# Reshaping a minibinder against a Micromonosporaceae flavin reductase

The starting design was a 93-residue helical minibinder directed at a flavin reductase from Micromonosporaceae, or possibly one domain of it.

Target sequence: MIGREERWRRHVPVRPSYRCRACGLDWPCPDGRLALLIGFRGSRVGLMVYLGSHLARALQELPEVPPTLLVGRFLHWVPRRR

Starting binder: RLEEIVSIALDAARNDPDRAFDKLEKLAEDDDDDDEDSIERKILAALAIILNGAAAAGPSSESIREVLREFLDSLSDYDISDRTRERAERLIQ

The two are predicted to dock like this:
Amino acid sequence: MIGREERWRRHVPVRPSYRCRACGLDWPCPDGRLALLIGFRGSRVGLMVYLGSHLARALQELPEVPPTLLVGRFLHWVPRRR
Amino acid sequence: RLEEIVSIALDAARNDPDRAFDKLEKLAEDDDDDDEDSIERKILAALAIILNGAAAAGPSSESIREVLREFLDSLSDYDISDRTRERAERLIQ
Repeated sequence: MIGREERWRRHVPVRPSYRCRACGLDWPCPDGRLALLIGFRGSRVGLMVYLGSHLARALQELPEVPPTLLVGRFLHWVPRRR
Repeated sequence: RLEEIVSIALDAARNDPDRAFDKLEKLAEDDDDDDEDSIERKILAALAIILNGAAAAGPSSESIREVLREFLDSLSDYDISDRTRERAERLIQ
């Protein structure tokens, strides 16, 4: 059986700090990153759009953080395809 | 059509930005990635919402364009078609 609940849904950012709800580390936290890669396997576009949705929110809610740092934090950890 | 998709995303973000972001999140979870039009819709909606969100928060227009370009550059030719990339680049301009 596939399982009860996708694990990445537990590791979501708390607004406005963008710390992980489950573990309190900066989101995406290490466990959350792994869960996202597993949960979105086969759909890299879906993963990037999901992260992009939170990036769009964070740009509004963390105006003191340079936008390029948010891009790096939210997106650049995702492995490139081949 | 592209202009309509972008207009809908921008209107939703302006009228209820949390709802627009929630819709984008749900769209990202959709497993309908077999279809070029579906992938294109997701990408263009994401760019439009990021553009709208960044403009509202007050980053410079150059910083916003850099964010959008980084998002687009993170997508490889295995992720999106040439058609989608070209349309996305026009939206960023």

All structures and changes in binding described here were predicted computationally, and none was confirmed by measurement.

The binder laid its second, third and fourth helices against a mostly helical surface. From helix 2, F21, L24, E25 and A28 covered the target's stretch from V49 to Q60, while D18, D22 and E29 formed salt bridges with target R15, R57 and R9, respectively. Helix 3 ran alongside, from target V45 to Q60. Helix 4 and the following loop met target M48, P67, V71 and L75, with the binder's D79 pairing with target R44.

Each trial was built on the parent, the best design up to that point, and compared with it.

## Trial 1: E70→Y + S76→D

The binder bearing E70→Y + S76→D was predicted to engage the target far less tightly than the parent. On helix 4, Y70 kept the glutamate's contact with target V71 and hydrogen bond to target H76. The binder's loop residue S76 had grazed target R44, R80 and R81, whereas D76 found no steady partner. These modest changes did not explain so large a loss.

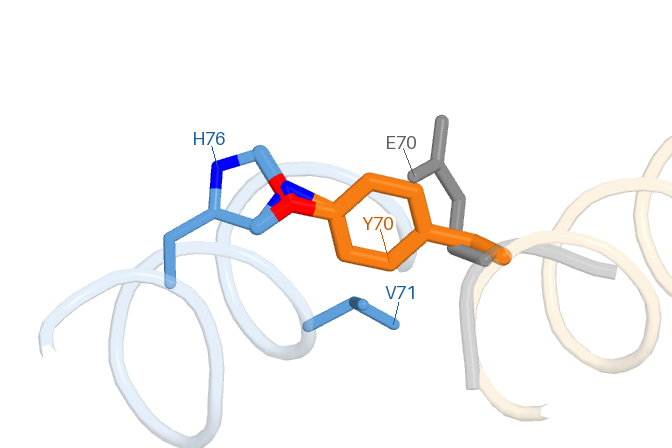
E70→Y beside target V71 and H76, with the old side chain gray, the new one orange and target residues blue. These views use one predicted model apiece and draw its polar contacts as dashes; only those that persist from model to model count as bonds in the text.

## Trial 2: E29→K + I39→V + Y78→D

With E29→K + I39→V + Y78→D, the complex was expected to form about as readily as the parent's. K29, on helix 2, traded the salt bridge to target R9 for a like-charge approach, but kept target W8 and reached Y50. V39 still met target V45, and position 78 still brushed target R81. The salt bridge looked dispensable, perhaps offset by lysine's aliphatic stem lying against the aromatic rings. The parent was retained.

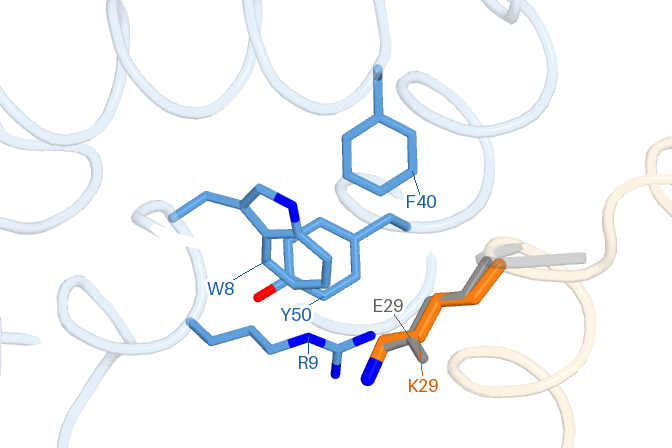
E29→K among target W8, R9, F40 and Y50.

## Trial 3: F21→W + A57→L

The F21→W + A57→L variant engaged the target far less strongly in the prediction. F21 had spanned target A56, R57 and Q60, while the larger indole met S53 and R57. At binder position 57, on helix 3, leucine left target Q60 for L59 and P67, and the binder's V67 lost target P67. The added bulk may have displaced a fit that was already close.

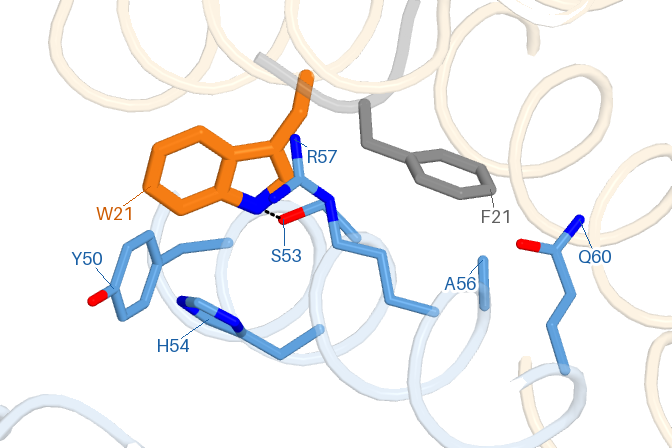
F21→W with target Y50, S53, H54, A56, R57 and Q60.

## Trial 4: D22→P + L24→F + E29→Q

What D22→P + L24→F + E29→Q did was reduce predicted binding. Proline gave up the salt bridge to target R57 and may have strained helix 2. F24 only skimmed target V49, where leucine had rested against V49 and S53, and the binder's F21 lost target Q60. Q29 met target W8 and F40 and hydrogen-bonded to R9, but these and small gains elsewhere apparently did not compensate.

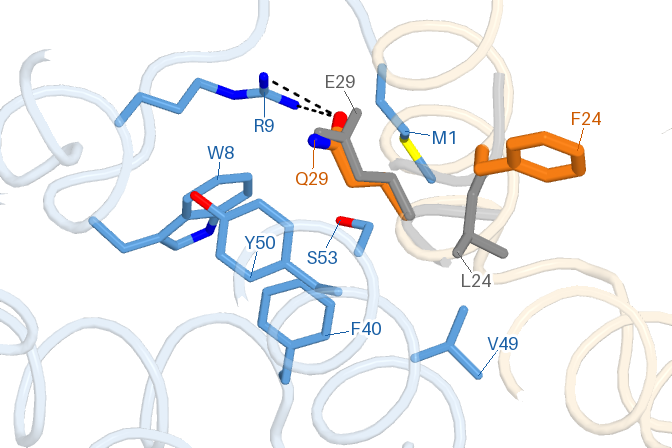
E29→Q and L24→F near target W8, R9, F40, V49, Y50 and S53.

## Trial 5: E29→V + I43→E

The pair E29→V + I43→E was computed to be strongly affinity-reducing. The variant could not be placed reliably on the target, so its contacts were unknown. In the parent, I43 on helix 3 lay against target V45, and a carboxylate would pay to shed water in such a nonpolar spot. That was a plausible cause, though valine also removed the salt bridge to target R9.

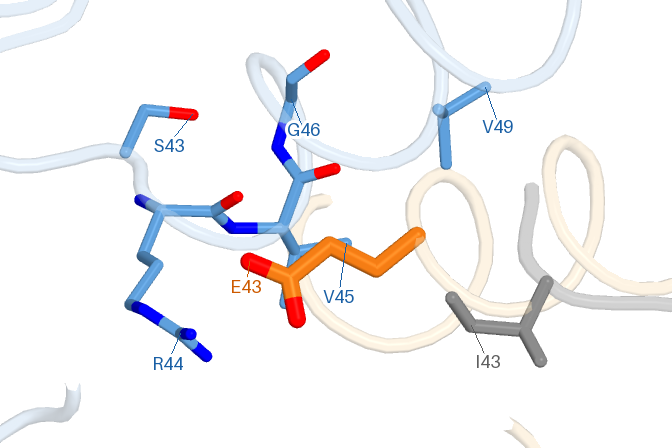
I43→E near target R44, V45, G46 and V49, with the variant laid onto the parent's pose.

## Trial 6: I8→E + E25→R + E29→A

Together, I8→E + E25→R + E29→A were expected to leave the complex essentially unchanged. Position 8, on helix 1, had no steady target contact before or after. R25 kept target Y50 and added H54, though it brought positive charge near target R57, which gained a salt bridge from the binder's D18. A29 still touched target W8, again suggesting that the bridge to R9 was optional. The parent stayed.

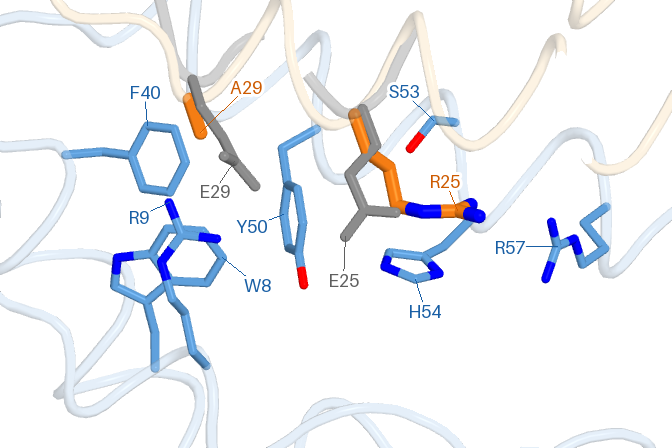
E25→R and E29→A with target W8, R9, Y50, H54 and R57.

## Trial 7: E25→Y + V67→S

Carrying E25→Y + V67→S, the binder was predicted to hold the target far less tightly, and no trustworthy pose emerged. E25 had lain along target Y50, where a rigid ring might fit less easily than a flexible glutamate or arginine. On helix 4, serine removed the nonpolar surface that V67 had offered target P67 and V71. Either could have been responsible.

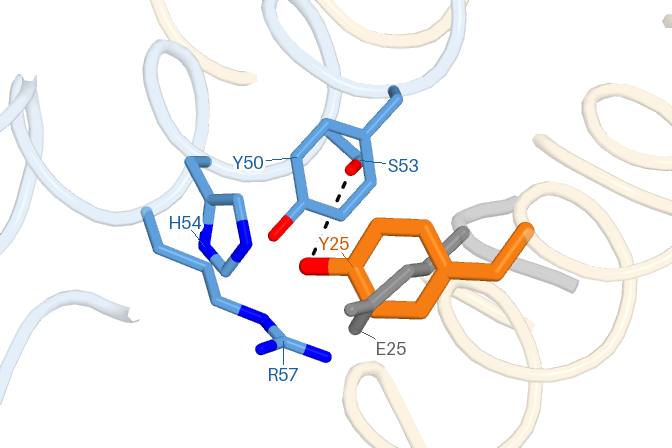
E25→Y beside target Y50, S53, H54 and R57.

## Trial 8: I43→V + L75→F

After I43→V + L75→F, the complex was predicted to form more readily, and this variant became the parent. In the loop after helix 4, leucine had met target M48, and F75 reached both M48 and V45. V43 drew back to light contact with target V45 and V49. The ring probably covered this hydrophobic patch more fully, perhaps helped by the smaller valine, although neither mutation was tried alone.

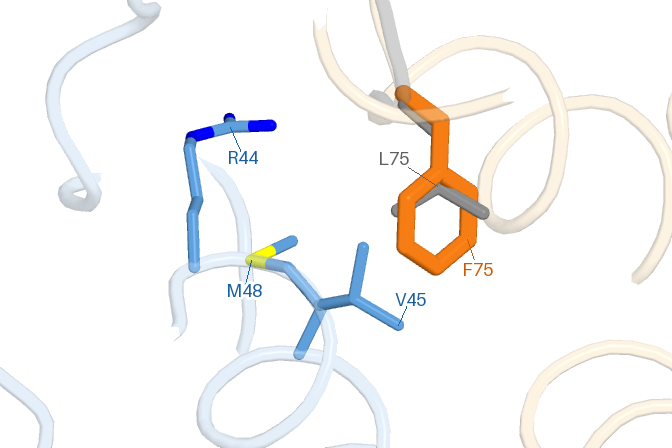
L75→F with target R44, V45 and M48.

## Trial 9: A28→W + S76→A

The A28→W + S76→A variant was modelled as engaging the target far less strongly than the new parent, with no dependable placement. A28, on helix 2, had sat close against target G46, V49 and Y50, which probably left no room for an indole. Alanine also removed the S76 hydroxyl from near target R44, R80 and R81, so crowding may not have been the whole story.

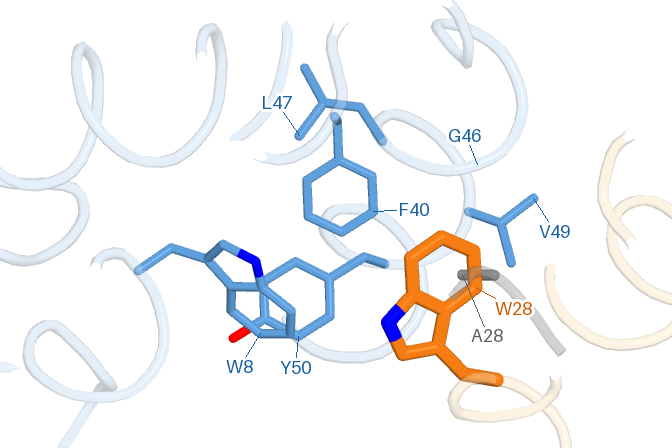
A28→W among target W8, F40, G46, V49 and Y50.

## Trial 10: D11→E + E66→S

In effect, D11→E + E66→S left predicted binding as it was, and neither was kept. Position 11, on helix 1, stayed clear of the target. On helix 4, E66 had leaned on target T68, which the shorter serine only brushed, so this peripheral contact probably contributed little.

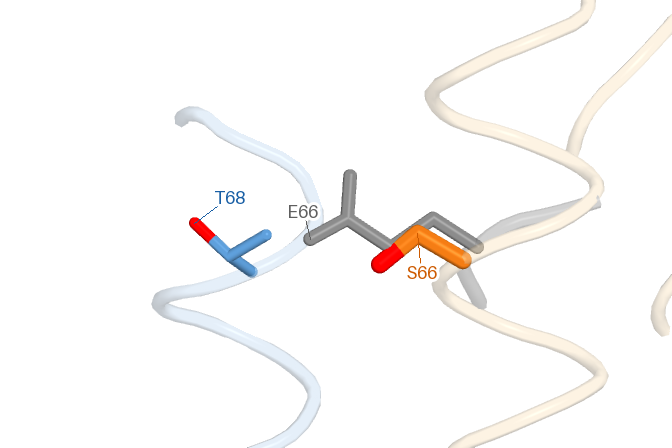
E66→S next to target T68.

## Trial 11: D22→A + E70→K + F71→H

The combination D22→A + E70→K + F71→H was computed to lower affinity sharply, and its pose was uncertain. Alanine could not keep the salt bridge to target R57, and lysine reversed the charge beside target H76. Histidine put a polar ring where the binder's F71 had met target M48 and L75. All three were plausible liabilities, but their effects could not be separated.

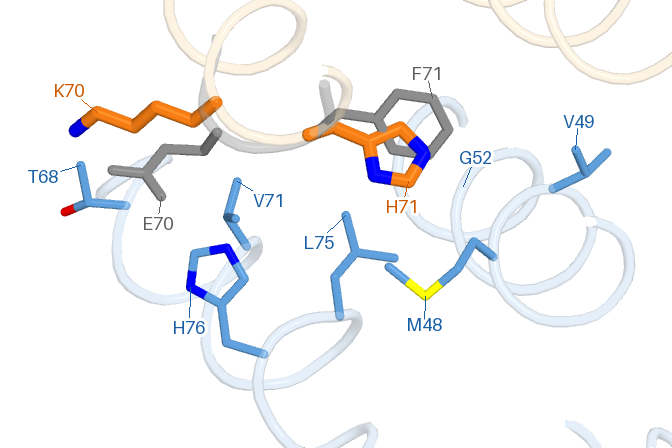
F71→H and E70→K with target M48, V71, L75 and H76.

## Trial 12: F71→L + Y78→W

F71→L + Y78→W was expected to weaken the complex greatly. L71 kept target L75 but lost M48. In the binder's loop, Y78 had rested on target R82, whereas W78 met target R44, M48 and V78. The binder's A28 also lost target G46, and E70 lost its hydrogen bond to target H76. The interface appeared to have shifted, with tryptophan's contact to M48 a poor substitute for phenylalanine's.

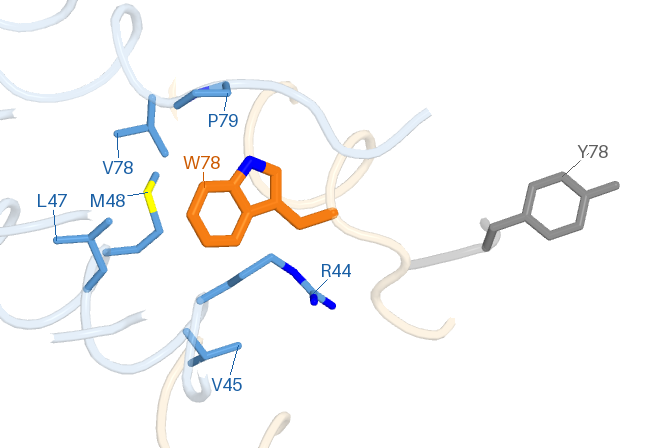
Y78→W near target R44, M48 and V78, with the old binder laid onto the new pose.

## Trial 13: F21→Y + F71→N

With F21→Y + F71→N, the binder was predicted to engage far less tightly and could not be positioned with any certainty. Tyrosine added a hydroxyl to the ring that had lain on target A56 and R57. Asparagine, the more drastic change, left a small polar group to face target M48 and L75. Every replacement of the binder's F71 had accompanied a large predicted loss, though always alongside other mutations.

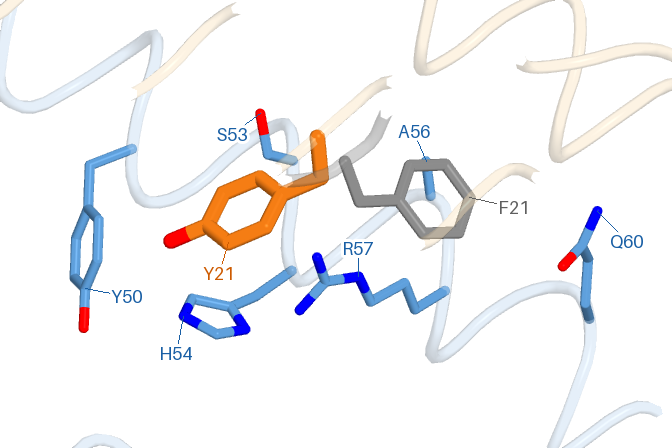
F21→Y with target S53, A56, R57 and Q60.

## Trial 14: A46→I + G53→T + D79→L

On introducing A46→I + G53→T + D79→L, the complex was expected to form far less readily, and no reliable pose was found. On helix 3, A46 had touched target V49 and G53 had skimmed target A56 and Q60. Beta-branched residues may have been too bulky at such close approaches, and they favor helices less than alanine does. Leucine also removed the salt bridge from D79 to target R44.

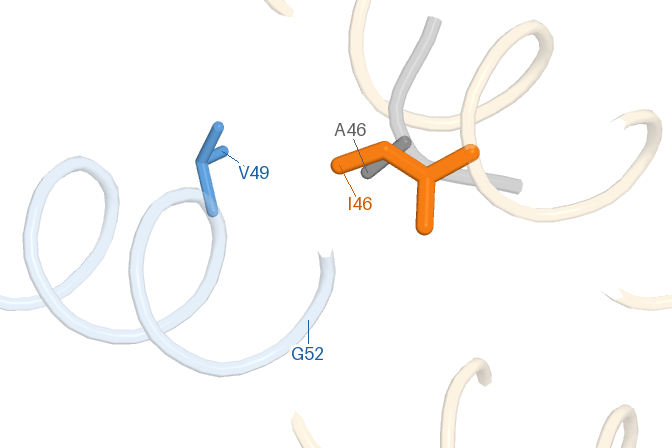
A46→I facing target V49 and G52.

## Trial 15: K42→Q + E70→Q

The K42→Q + E70→Q variant engaged the target less strongly in the model. Q42, on helix 3, made fuller contact with target V49 than lysine had. Q70 kept target V71 but lost the hydrogen bond to H76. Since Y70 had kept that bond in a variant that also fared poorly, glutamate's charge or shape might matter more than the bond alone.

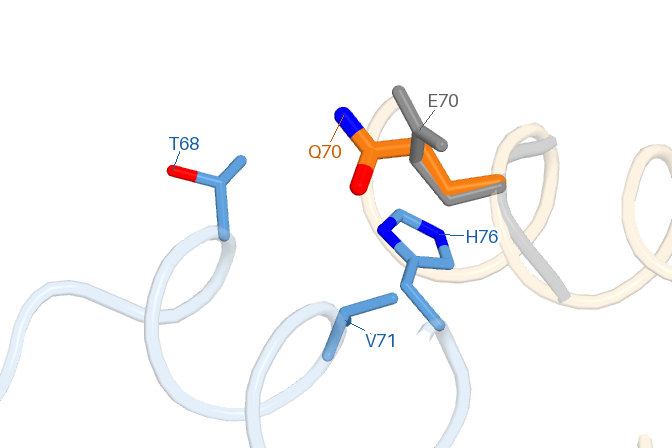
E70→Q beside target T68, V71 and H76.

## Trial 16: E29→M + D34→N + G53→A

The effect of E29→M + D34→N + G53→A was to boost predicted binding, and all three were carried forward. M29 gave up the salt bridge to target R9 and settled among W8, F40 and Y50, an aromatic cluster well suited to a flexible thioether. A53 firmed up contact with target A56 and Q60, although the binder's own A56 lost Q60. Its methyl may have filled a small gap and steadied helix 3. Loop position 34 had no steady target contact either way.

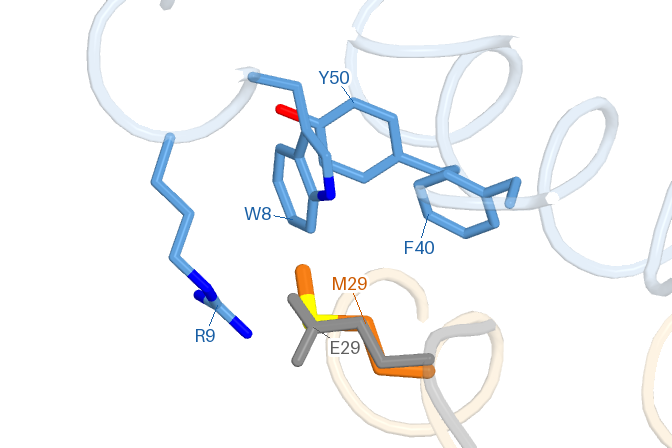
E29→M among target W8, R9, F40 and Y50.

## Trial 17: E25→S + D79→S + I80→S

The set E25→S + D79→S + I80→S was predicted to be strongly affinity-reducing, with no credible pose. Serine was probably too short to replace E25 along target Y50, and it could not keep D79's salt bridge to target R44. I80 had only grazed target V45, but may also have supported the binder's own fold.

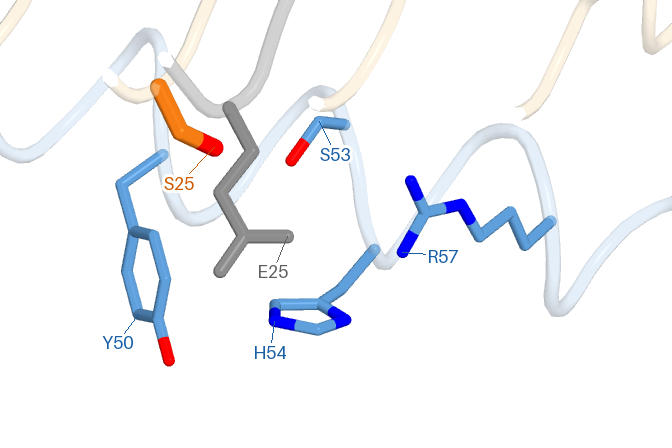
E25→S with target Y50, S53, H54 and R57.

## Trial 18: A28→G + P59→L

A28→G + P59→L was expected to strengthen the complex, and both were kept. G28 made only light contact with target G46, V49 and Y50, where alanine had pressed, and with F40. In the loop after helix 3, L59 rested on target P67, which proline had merely brushed, while the binder's V67 lost that contact. E25 gained a hydrogen bond to target H54, and A57 met target Q60. Glycine may have let helix 2 settle while leucine added nonpolar contact, but neither was isolated.

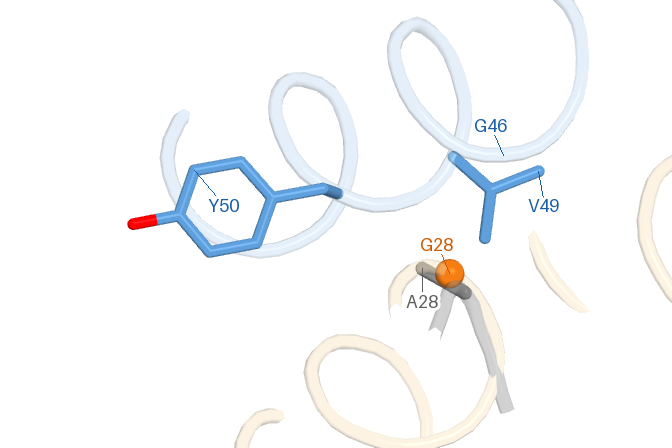
A28→G facing target G46, V49 and Y50.

## The final design

The best design came from trial 18 and carried A28→G + E29→M + D34→N + I43→V + G53→A + P59→L + L75→F. It was predicted to bind far better than the start, with a confidently modelled interface.

Final binder: RLEEIVSIALDAARNDPDRAFDKLEKLGMDDDDNDEDSIERKVLAALAIILNAAAAAGLSSESIREVLREFLDSFSDYDISDRTRERAERLIQ

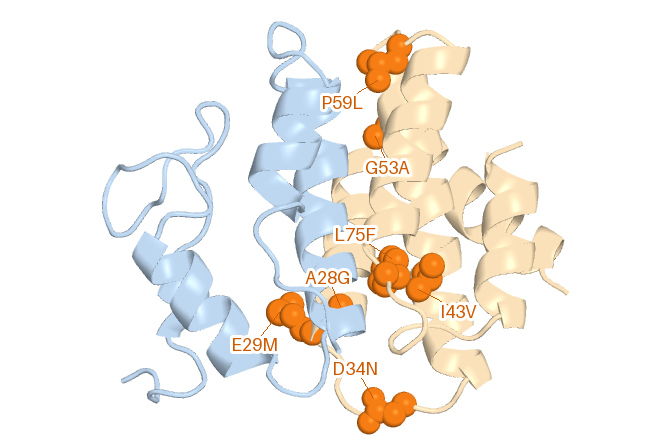
The final complex, with the target pale blue, the binder pale orange and side chains that differ from the start as orange spheres.

## What this target wants from a binder

The predictions favored hydrophobic side chains of well-matched size, though every inference rested on mutations made in groups. Binder F71 and F75 covered the patch formed by target V45, M48 and L75, and F21 lay across target A56, R57 and Q60. Methionine at binder position 29 suited target W8 and Y50, as leucine at 59 suited target P67. Close approaches favored small residues: glycine or alanine at binder position 28, and alanine at 46, 53 and 57.

Around this core, the favored designs kept binder D18 and D22 near target R15 and R57, D79 against target R44, and E70 beside target H76. Binder position 25 suited a long, flexible side chain along target Y50. The salt bridge to target R9 and the contact with target T68 appeared expendable.

The predictions argued against replacing binder F21 or F71, adding bulk at the close approaches, placing charged or polar groups at binder positions 43 and 67, and removing the acids facing target R44 and R57. Both changes to binder S76 also accompanied large predicted losses that its light contacts did not explain, so serine remained the cautious choice there.